Shaping a minibinder against a PemK/MazF family toxin

Our starting design is a 64-residue minibinder that lays its first helix across the target, a type II toxin-antitoxin system PemK/MazF family toxin from Congzhengia. Every structure and every verdict on binding here comes from computation, not from experiment.

The target: MNQIRTGDIFLVDFKADTSSNIIRGFRPAIVVKTSNNSPLIHLVPLSTSVRKKLNCFHIKITGYGLDKPSIALIEQICPMDKSKLGKKIGSISKKSELQHILNSVKHFFELDAA

The starting binder: NEEDDEGMSPELRRIRMRILRLRALLQLVEAELHYRGGRDPALLRRRRRLRRRLRAAYRAEAAA

Predicted starting complex, target first:
């Protein structure tokens, strides 16, 4: 299997068996966590439109092989089997931008300081 | 008392963000349980706790 790294952007078969028509087909997503010992990765989906704003967990992403300016939807982070990855689009090569995304994921899970 | 996102109270916004966080955490635990064969006692306890907290958050959302 090809090496998958944090920051890579793939087309992902998102909710292939969902009954909802809202999310369908392949969508771009950023890999934010990988493991050599598990097929599970964590993905943050990308969208070209924002329906609602929930604090600062929407990060604008431009370039890296994306056709259009996109928004990383941190709050929609989900686990995925790496077999569900489609074509690699590119990678978040700017280290500061990747670190900002990863920090936002960390902050999202730390909202409830329990 | 409009339900639109531009008129959402700070309290409702906080509750909805908590729901999103709990749903994400639950998805992660359920995926790990599936990968590990479904019988890890610590993950099962965590799933139960997350489900309880998510139900409470939905109740709070409905009351707001």
């Amino acid at each position: 299997m090809n090496q998958i790294r944090t920051g890579d952007i793939f087309l992902v078969d998102f909710k292939a068996d969902t009954s909802s028509n809202i999310i369908r087909g392949f969508r771009p997503a950023i890999v934010v966590k990988t493991s050599n010992n598990s097929p599970l990765i964590h993905l943050v989906p990308l969208s070209t439109s924002v329906r609602k704003k929930l604090n600062c967990f929407h990060i604008k992403i431009t370039g890296y092989g994306l056709d259009k300016p996109s928004i990383a939807l941190i709050e929609q982070i989900c686990p995925m089997d790496k077999s569900k990855l489609g074509k690699k689009i590119g990678s978040i090569s700017k280290k500061s931008e990747l670190q900002h995304i990863l920090n936002s994921v960390k902050h999202f899970f730390e909202l409830d300081a329990a | 008392n409009e339900e639109d996102d531009e008129g959402m109270s700070p309290e409702l916004r906080r509750i909805r963000m908590r729901i999103l966080r709990l749903r994400a955490l639950l998805q992660l635990v359920e995926a790990e349980l599936h990968y590990r064969g479904g019988r890890d006692p610590a993950l099962l306890r965590r799933r139960r706790r997350l489900r309880r907290r998510l139900r409470a958050a939905y109740r709070a959302e409905a009351a707001a």

At one end of the contact, binder Met17, Leu20, Arg21, Ala24 and Leu25 gather around target Phe108, Phe109 and Leu111, while Arg18 and Arg21 form salt bridges with target Asp112. Farther along, binder Gln27, Leu28 and Ala31 cover target Pro79, and Tyr35 reaches target Pro39. Each variant is built on the best design so far, our working design, and compared with it.

We begin with Leu25Arg, which is predicted to weaken binding. Binder Leu25 rests against target Phe109, and arginine keeps that contact while adding a hydrogen bond to its backbone. The bond may not repay the cost of putting a flexible, charged chain beside an aromatic ring. Leucine stays.

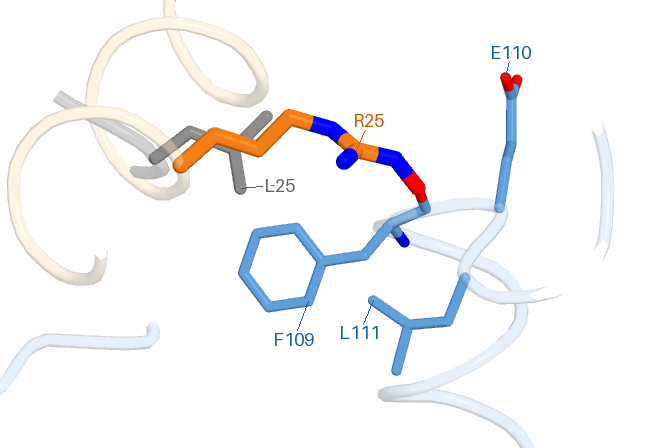
Leu25Arg beside target Phe109, Glu110 and Leu111, with the old side chain gray, the new one orange and the target's residues blue. Dashes in these pictures mark polar contacts in a single prediction; only those that persist from model to model count as bonds in the text.

Next, Asp5Trp and Met17Leu together are expected to enhance affinity. In the binder's loop, Asp5 only grazes target Lys53, whereas tryptophan lies against Leu54. On the helix, leucine at 17 keeps target Phe57 and Leu111 and trades Phe108 for Leu54. Covering that greasy side chain may be the benefit, though we cannot divide the credit. Both swaps enter the working design.

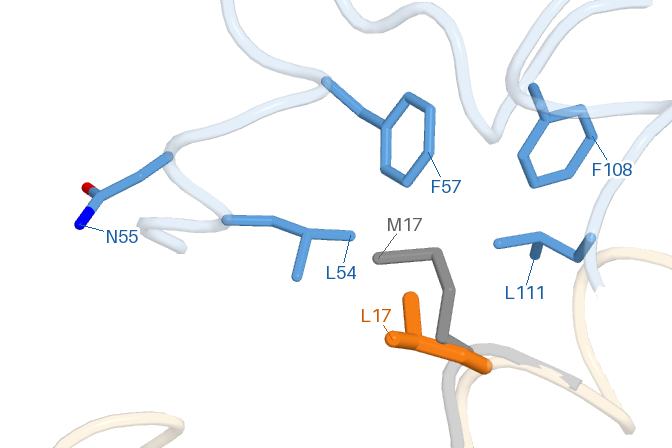
Met17Leu with target Leu54, Phe57, Phe108 and Leu111.

Tyr35Val gives a better predicted binder. Tyrosine sits against target Ser38 and Pro39, while valine touches Pro39 and Leu40. A compact hydrocarbon side chain seems a good match for this nonpolar pair, and we carry it forward.

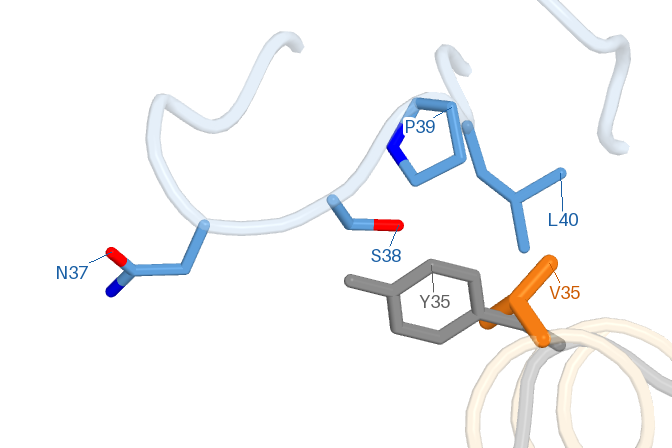
Tyr35Val with target Asn37, Ser38, Pro39 and Leu40.

Arg18Tyr is predicted to be harmful. In the current model, binder Arg18 has no lasting partner, and tyrosine finds target Leu111. Binder Leu25 and Leu28 also gain contacts, but Leu20 loses target Phe108 and Ala31 loses Leu40. Those losses may outweigh the gains, and the swap is set aside.

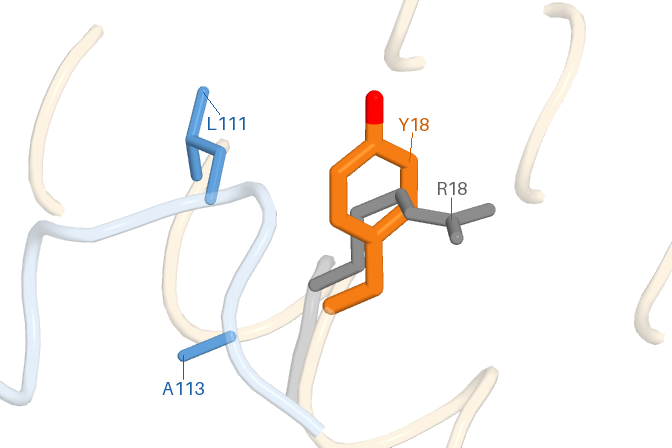
Arg18Tyr near target Leu111 and Ala113.

With Arg14Met, predicted binding is essentially unchanged. Neither side chain at this helix position holds a steady contact with the target, which probably explains the indifference. We keep arginine.

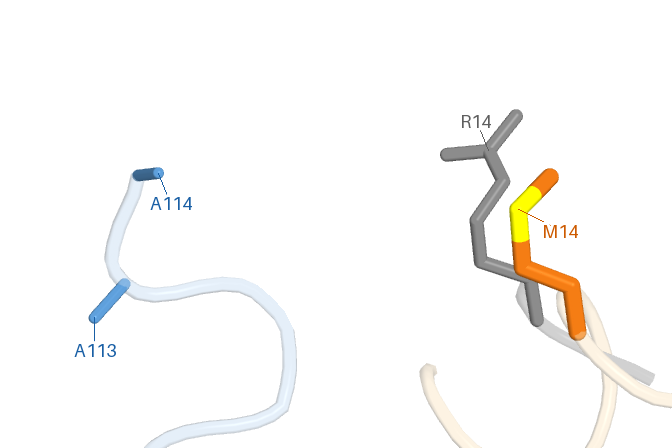
Arg14Met with target Ala113 and Ala114.

Leu20Met is expected to reduce affinity. Both side chains lie against target Glu75 and Phe108, so the contacts offer no explanation. Methionine's greater flexibility could make it costlier to hold in place. Leu20 remains.

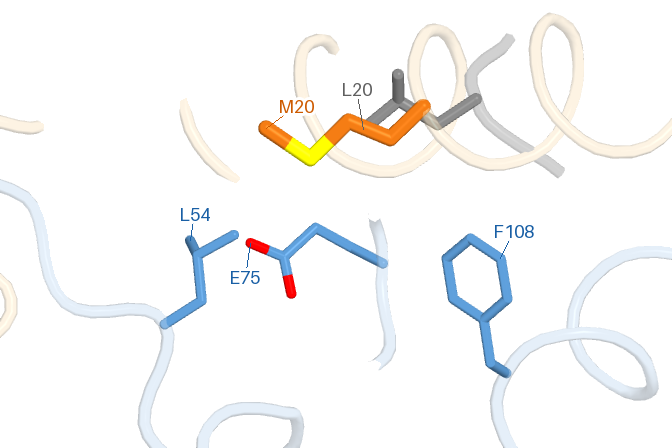
Leu20Met among target Leu54, Glu75 and Phe108.

At the same position, Leu20Ala makes a poorer predicted binder. Alanine still touches target Phe108 but no longer reaches Glu75, and although binder Trp5 picks up target Asn55, we stay with leucine. A lone methyl group probably leaves this space underfilled.

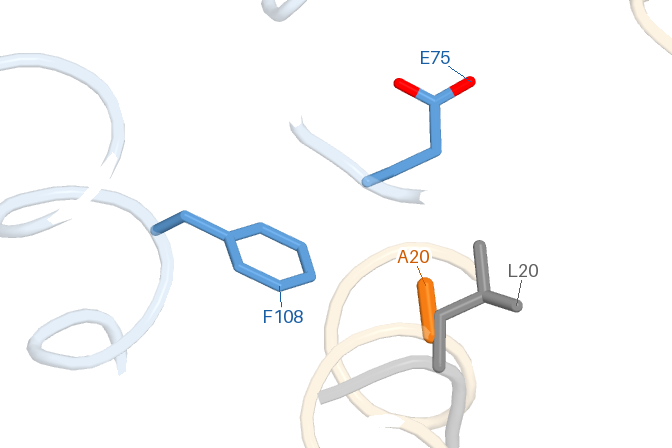
Leu20Ala with target Glu75 and Phe108.

Val35Met is predicted to weaken binding. Methionine meets the same target residues as valine, Pro39 and Leu40, so the partners alone don't explain it. Taken with the earlier tyrosine, it suggests a preference for something short and branched, and valine keeps its place.

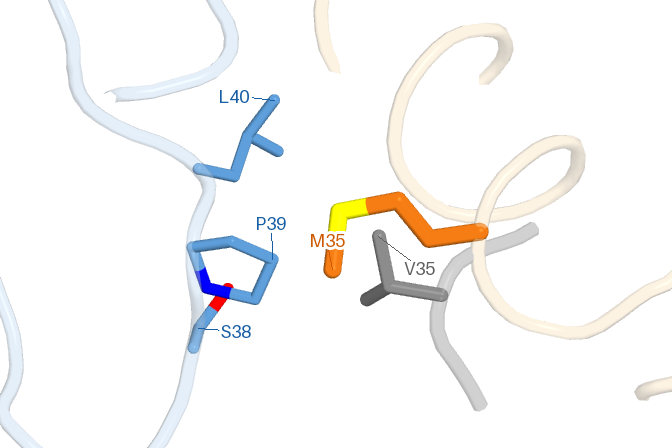
Val35Met beside target Ser38, Pro39 and Leu40.

Now we pair Leu20Tyr with Arg21Trp, and expected affinity falls sharply. Binder Leu20 had been touching target Glu75 and Phe108, and Arg21 had been touching Phe108, Phe109 and Leu111. The variant cannot be placed on the target reliably, so we have no new contacts to read. Neighboring large rings may crowd the interface, but either could be responsible. Neither is kept.

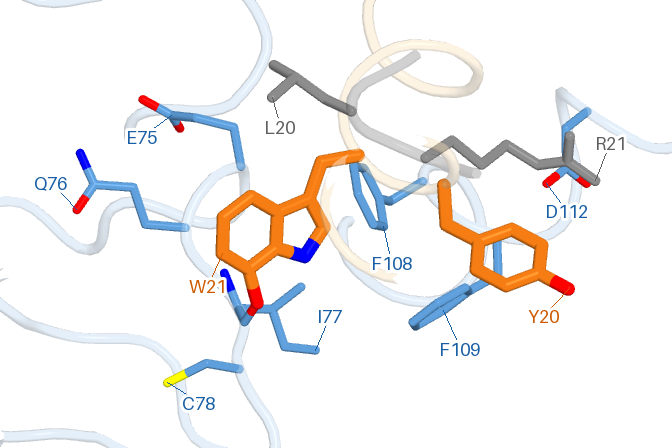
Leu20Tyr and Arg21Trp with target Glu75, Ile77, Phe108, Phe109 and Asp112.

Glu6Asp with Leu20Phe yields a much poorer predicted binder. In the loop, a glancing contact with target Asn55 gives way to packing against Lys53. Phenylalanine at 20 adds target Gln76 to leucine's partners, but binder Ala24 loses target Phe108 and Gln27 loses Cys78. The ring may be propping the helix away, although the loop swap could contribute. We drop both.

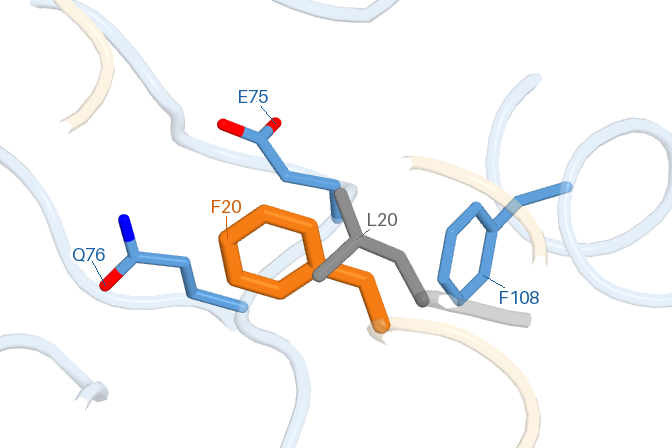
Leu20Phe with target Glu75, Gln76 and Phe108.

Leu28Ile is predicted to strengthen binding. Isoleucine keeps leucine's partners, target His42, Pro79 and Phe109, so the contacts don't reveal why; perhaps branching nearer the backbone fits this spot more closely. Here too Ala24 loses Phe108 and Gln27 loses Cys78, which cautions us against blaming those losses for the previous result. Ile28 joins the working design.

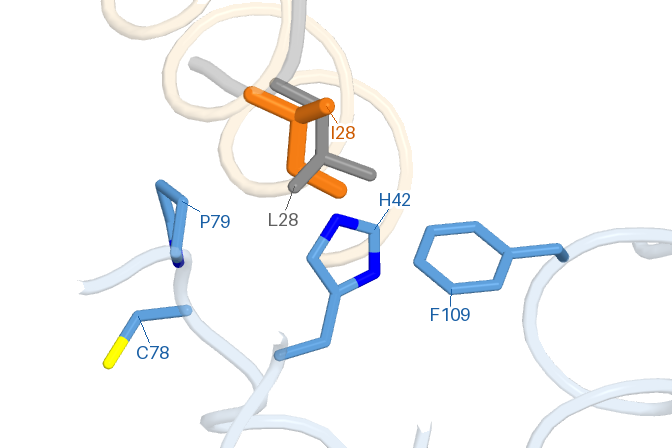
Leu28Ile among target His42, Cys78, Pro79 and Phe109.

Arg13Val plus Glu32Met is predicted to be very harmful. Binder Arg13 only skims target Leu54 and Cys56, and valine makes no lasting contact. Glu32 hydrogen-bonds to target Ser38 and leans on Leu40, while methionine loses the bond and hardly reaches Leu40. Elsewhere, new contacts with target Lys53 and Asp112 come with lost ones at Lys52 and Leu54. The missing hydrogen bond is a suspect, but the swaps are not separated, and both are discarded.

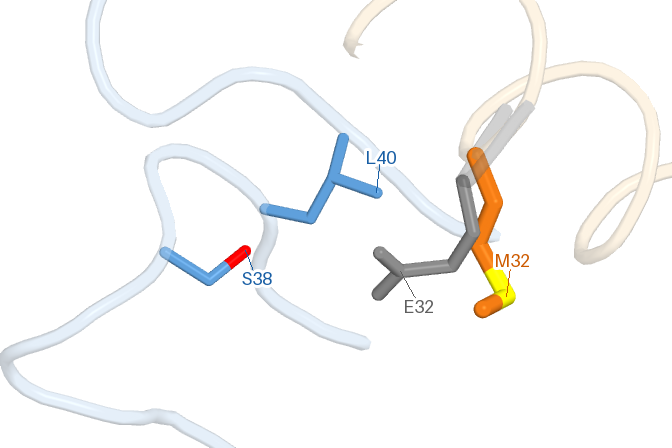
Glu32Met beside target Ser38 and Leu40.

Combining Trp5Phe and Ala24Val is expected to reduce affinity greatly. Tryptophan spans target Lys52, Lys53 and Leu54, whereas phenylalanine merely brushes Asn55. Valine at 24 adds target Ile77 and Phe108 to alanine's contact with Phe109. Lost loop packing, crowding under the helix, or both could be at work. The working design is unchanged.

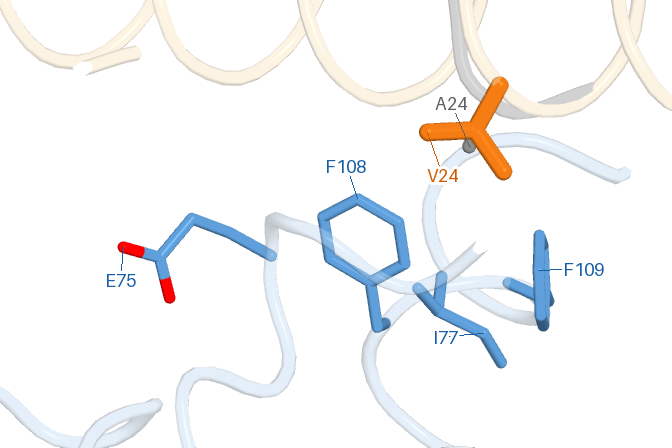
Ala24Val with target Glu75, Ile77, Phe108 and Phe109.

Glu32Leu, on its own, is predicted to weaken binding substantially. Leucine preserves the packing against target Leu40 but cannot hydrogen-bond to Ser38. Methionine lacked that bond too, so we can infer that the polar tip of binder Glu32 matters, and we retain it.

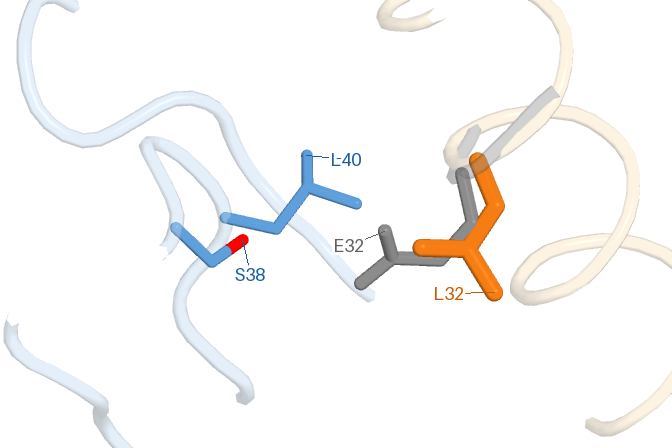
Glu32Leu beside target Ser38 and Leu40.

Leu17Tyr together with Leu25Tyr produces a far poorer predicted binder. Tyrosine at 17 keeps target Leu54 and Phe57 but loses Leu111, while tyrosine at 25 still meets Phe109. Binder Arg18 also comes off target Asp112, and Arg21 loses its hydrogen bond to the Phe109 backbone. Added bulk at either site may disturb the region between them. Both leucines stay.

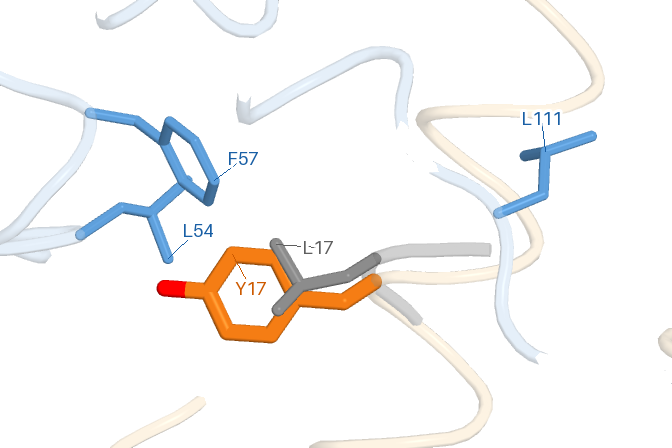
Leu17Tyr with target Leu54, Phe57 and Leu111.

For Ile28Trp with Ala31Ser, the predicted harm is large. The original residues share target Pro79, with Ile28 also against His42 and Phe109, and Ala31 against Leu40. No trustworthy placement emerges for the variant. Tryptophan could be too big, or serine too polar for that surface, and we take neither.

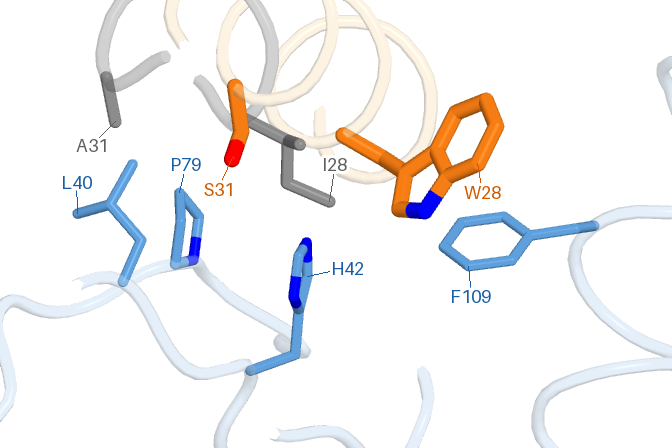
Ile28Trp and Ala31Ser with target Leu40, His42, Pro79 and Phe109.

Arg18Tyr returns alongside Arg21Lys, and the pair is expected to enhance affinity. Binder Arg18 by now has a salt bridge with target Asp112, which tyrosine exchanges for packing along Leu111, Asp112 and Ala113. Lysine keeps arginine's contacts with target Phe108, Phe109 and Leu111, including the hydrogen bonds to the backbones of Phe109 and Leu111. The binder shifts, with Trp5 leaving target Lys52 and Leu17 leaving Leu54 and Leu111.

Tyrosine alone was unfavorable in an earlier working design, so its effect may depend on context. Perhaps the slimmer lysine lets it settle, but lysine is never tested alone. We adopt both.

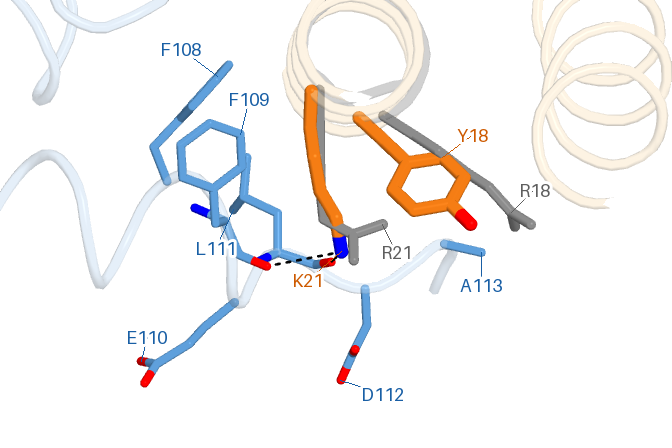
Arg18Tyr and Arg21Lys with target Phe108, Phe109, Leu111, Asp112 and Ala113.

Lys21Tyr is predicted to weaken binding severely. The ring touches the same target residues, and binder Leu17, Ala24 and Ile28 even gain contacts, but the hydrogen bonds to the Phe109 and Leu111 backbones disappear. A flexible, positively charged donor probably suits the backbone carbonyls at the end of this target helix in a way extra packing cannot replace. Lysine stays.

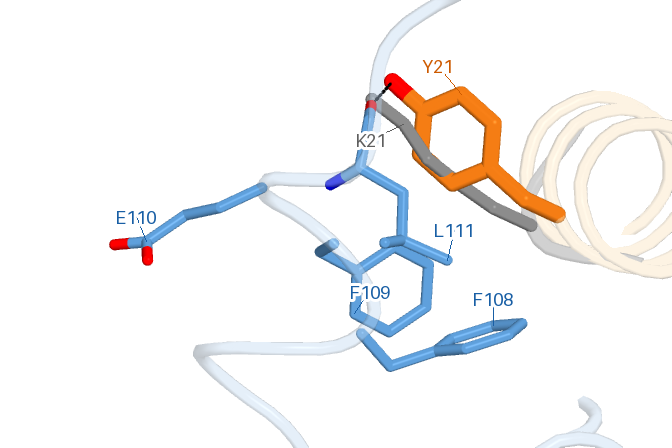
Lys21Tyr with target Phe108, Phe109, Glu110 and Leu111.

Ala24Thr is a poorer predicted binder. Threonine keeps alanine's contact with target Phe109, and also touches Ile77 and hydrogen-bonds to its backbone. The new contacts don't explain the decline, but threonine, like the valine tried earlier, may be too bulky here and sits less comfortably in a helix. We keep alanine.

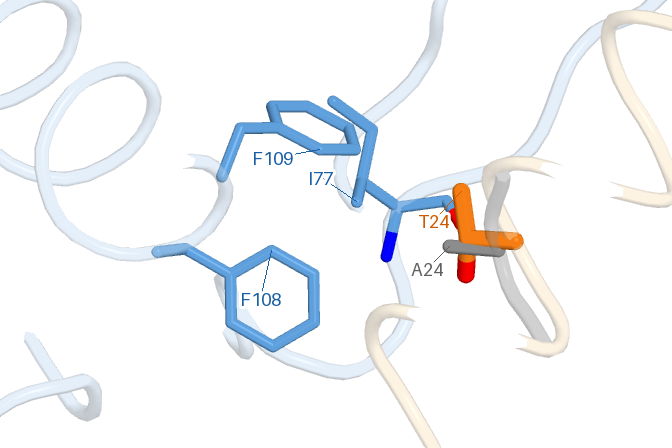
Ala24Thr with target Ile77, Phe108 and Phe109.

The best design overall therefore carries Asp5Trp, Met17Leu, Arg18Tyr, Arg21Lys, Leu28Ile and Tyr35Val. It is a far better predicted binder than the start, and its interface is modelled with confidence.

Its sequence: NEEDWEGMSPELRRIRLYILKLRALLQIVEAELHVRGGRDPALLRRRRRLRRRLRAAYRAEAAA

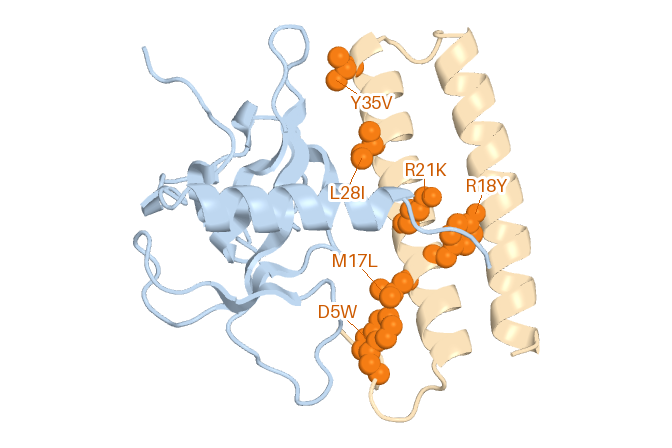
The whole final complex, with the target pale blue, the binder pale orange and the side chains that differ from the start as orange spheres.

So what does this target want? The predictions favor a helix lined with modest nonpolar side chains: leucines at binder positions 17, 20 and 25 against target Phe57, Phe108 and Phe109, isoleucine at 28 against His42 and Pro79, and valine at 35 against Pro39 and Leu40. Alanine suits 24 and remains at 31, though the latter is never changed alone.

They also favor particular polar groups: a donor such as lysine at binder 21 for the backbones of target Phe109 and Leu111, accompanied by tyrosine at 18, and glutamate at 32. The Ser38 bond of Glu32 is not evident in the final model, so that explanation stays tentative. So does the role of binder Trp5, since the loop now meets target Lys53 through Asp4 and Glu6.

What the predictions discourage is a large ring at binder 21, and possibly at 17, 20, 25 or 28, where rings appear only in paired swaps. They also disfavor methionine at 20 or 35, alanine at 20, arginine at 25, branching at 24 and a purely greasy side chain at 32. On this surface, an extra contact or hydrogen bond seems worth having only when the side chain also fits.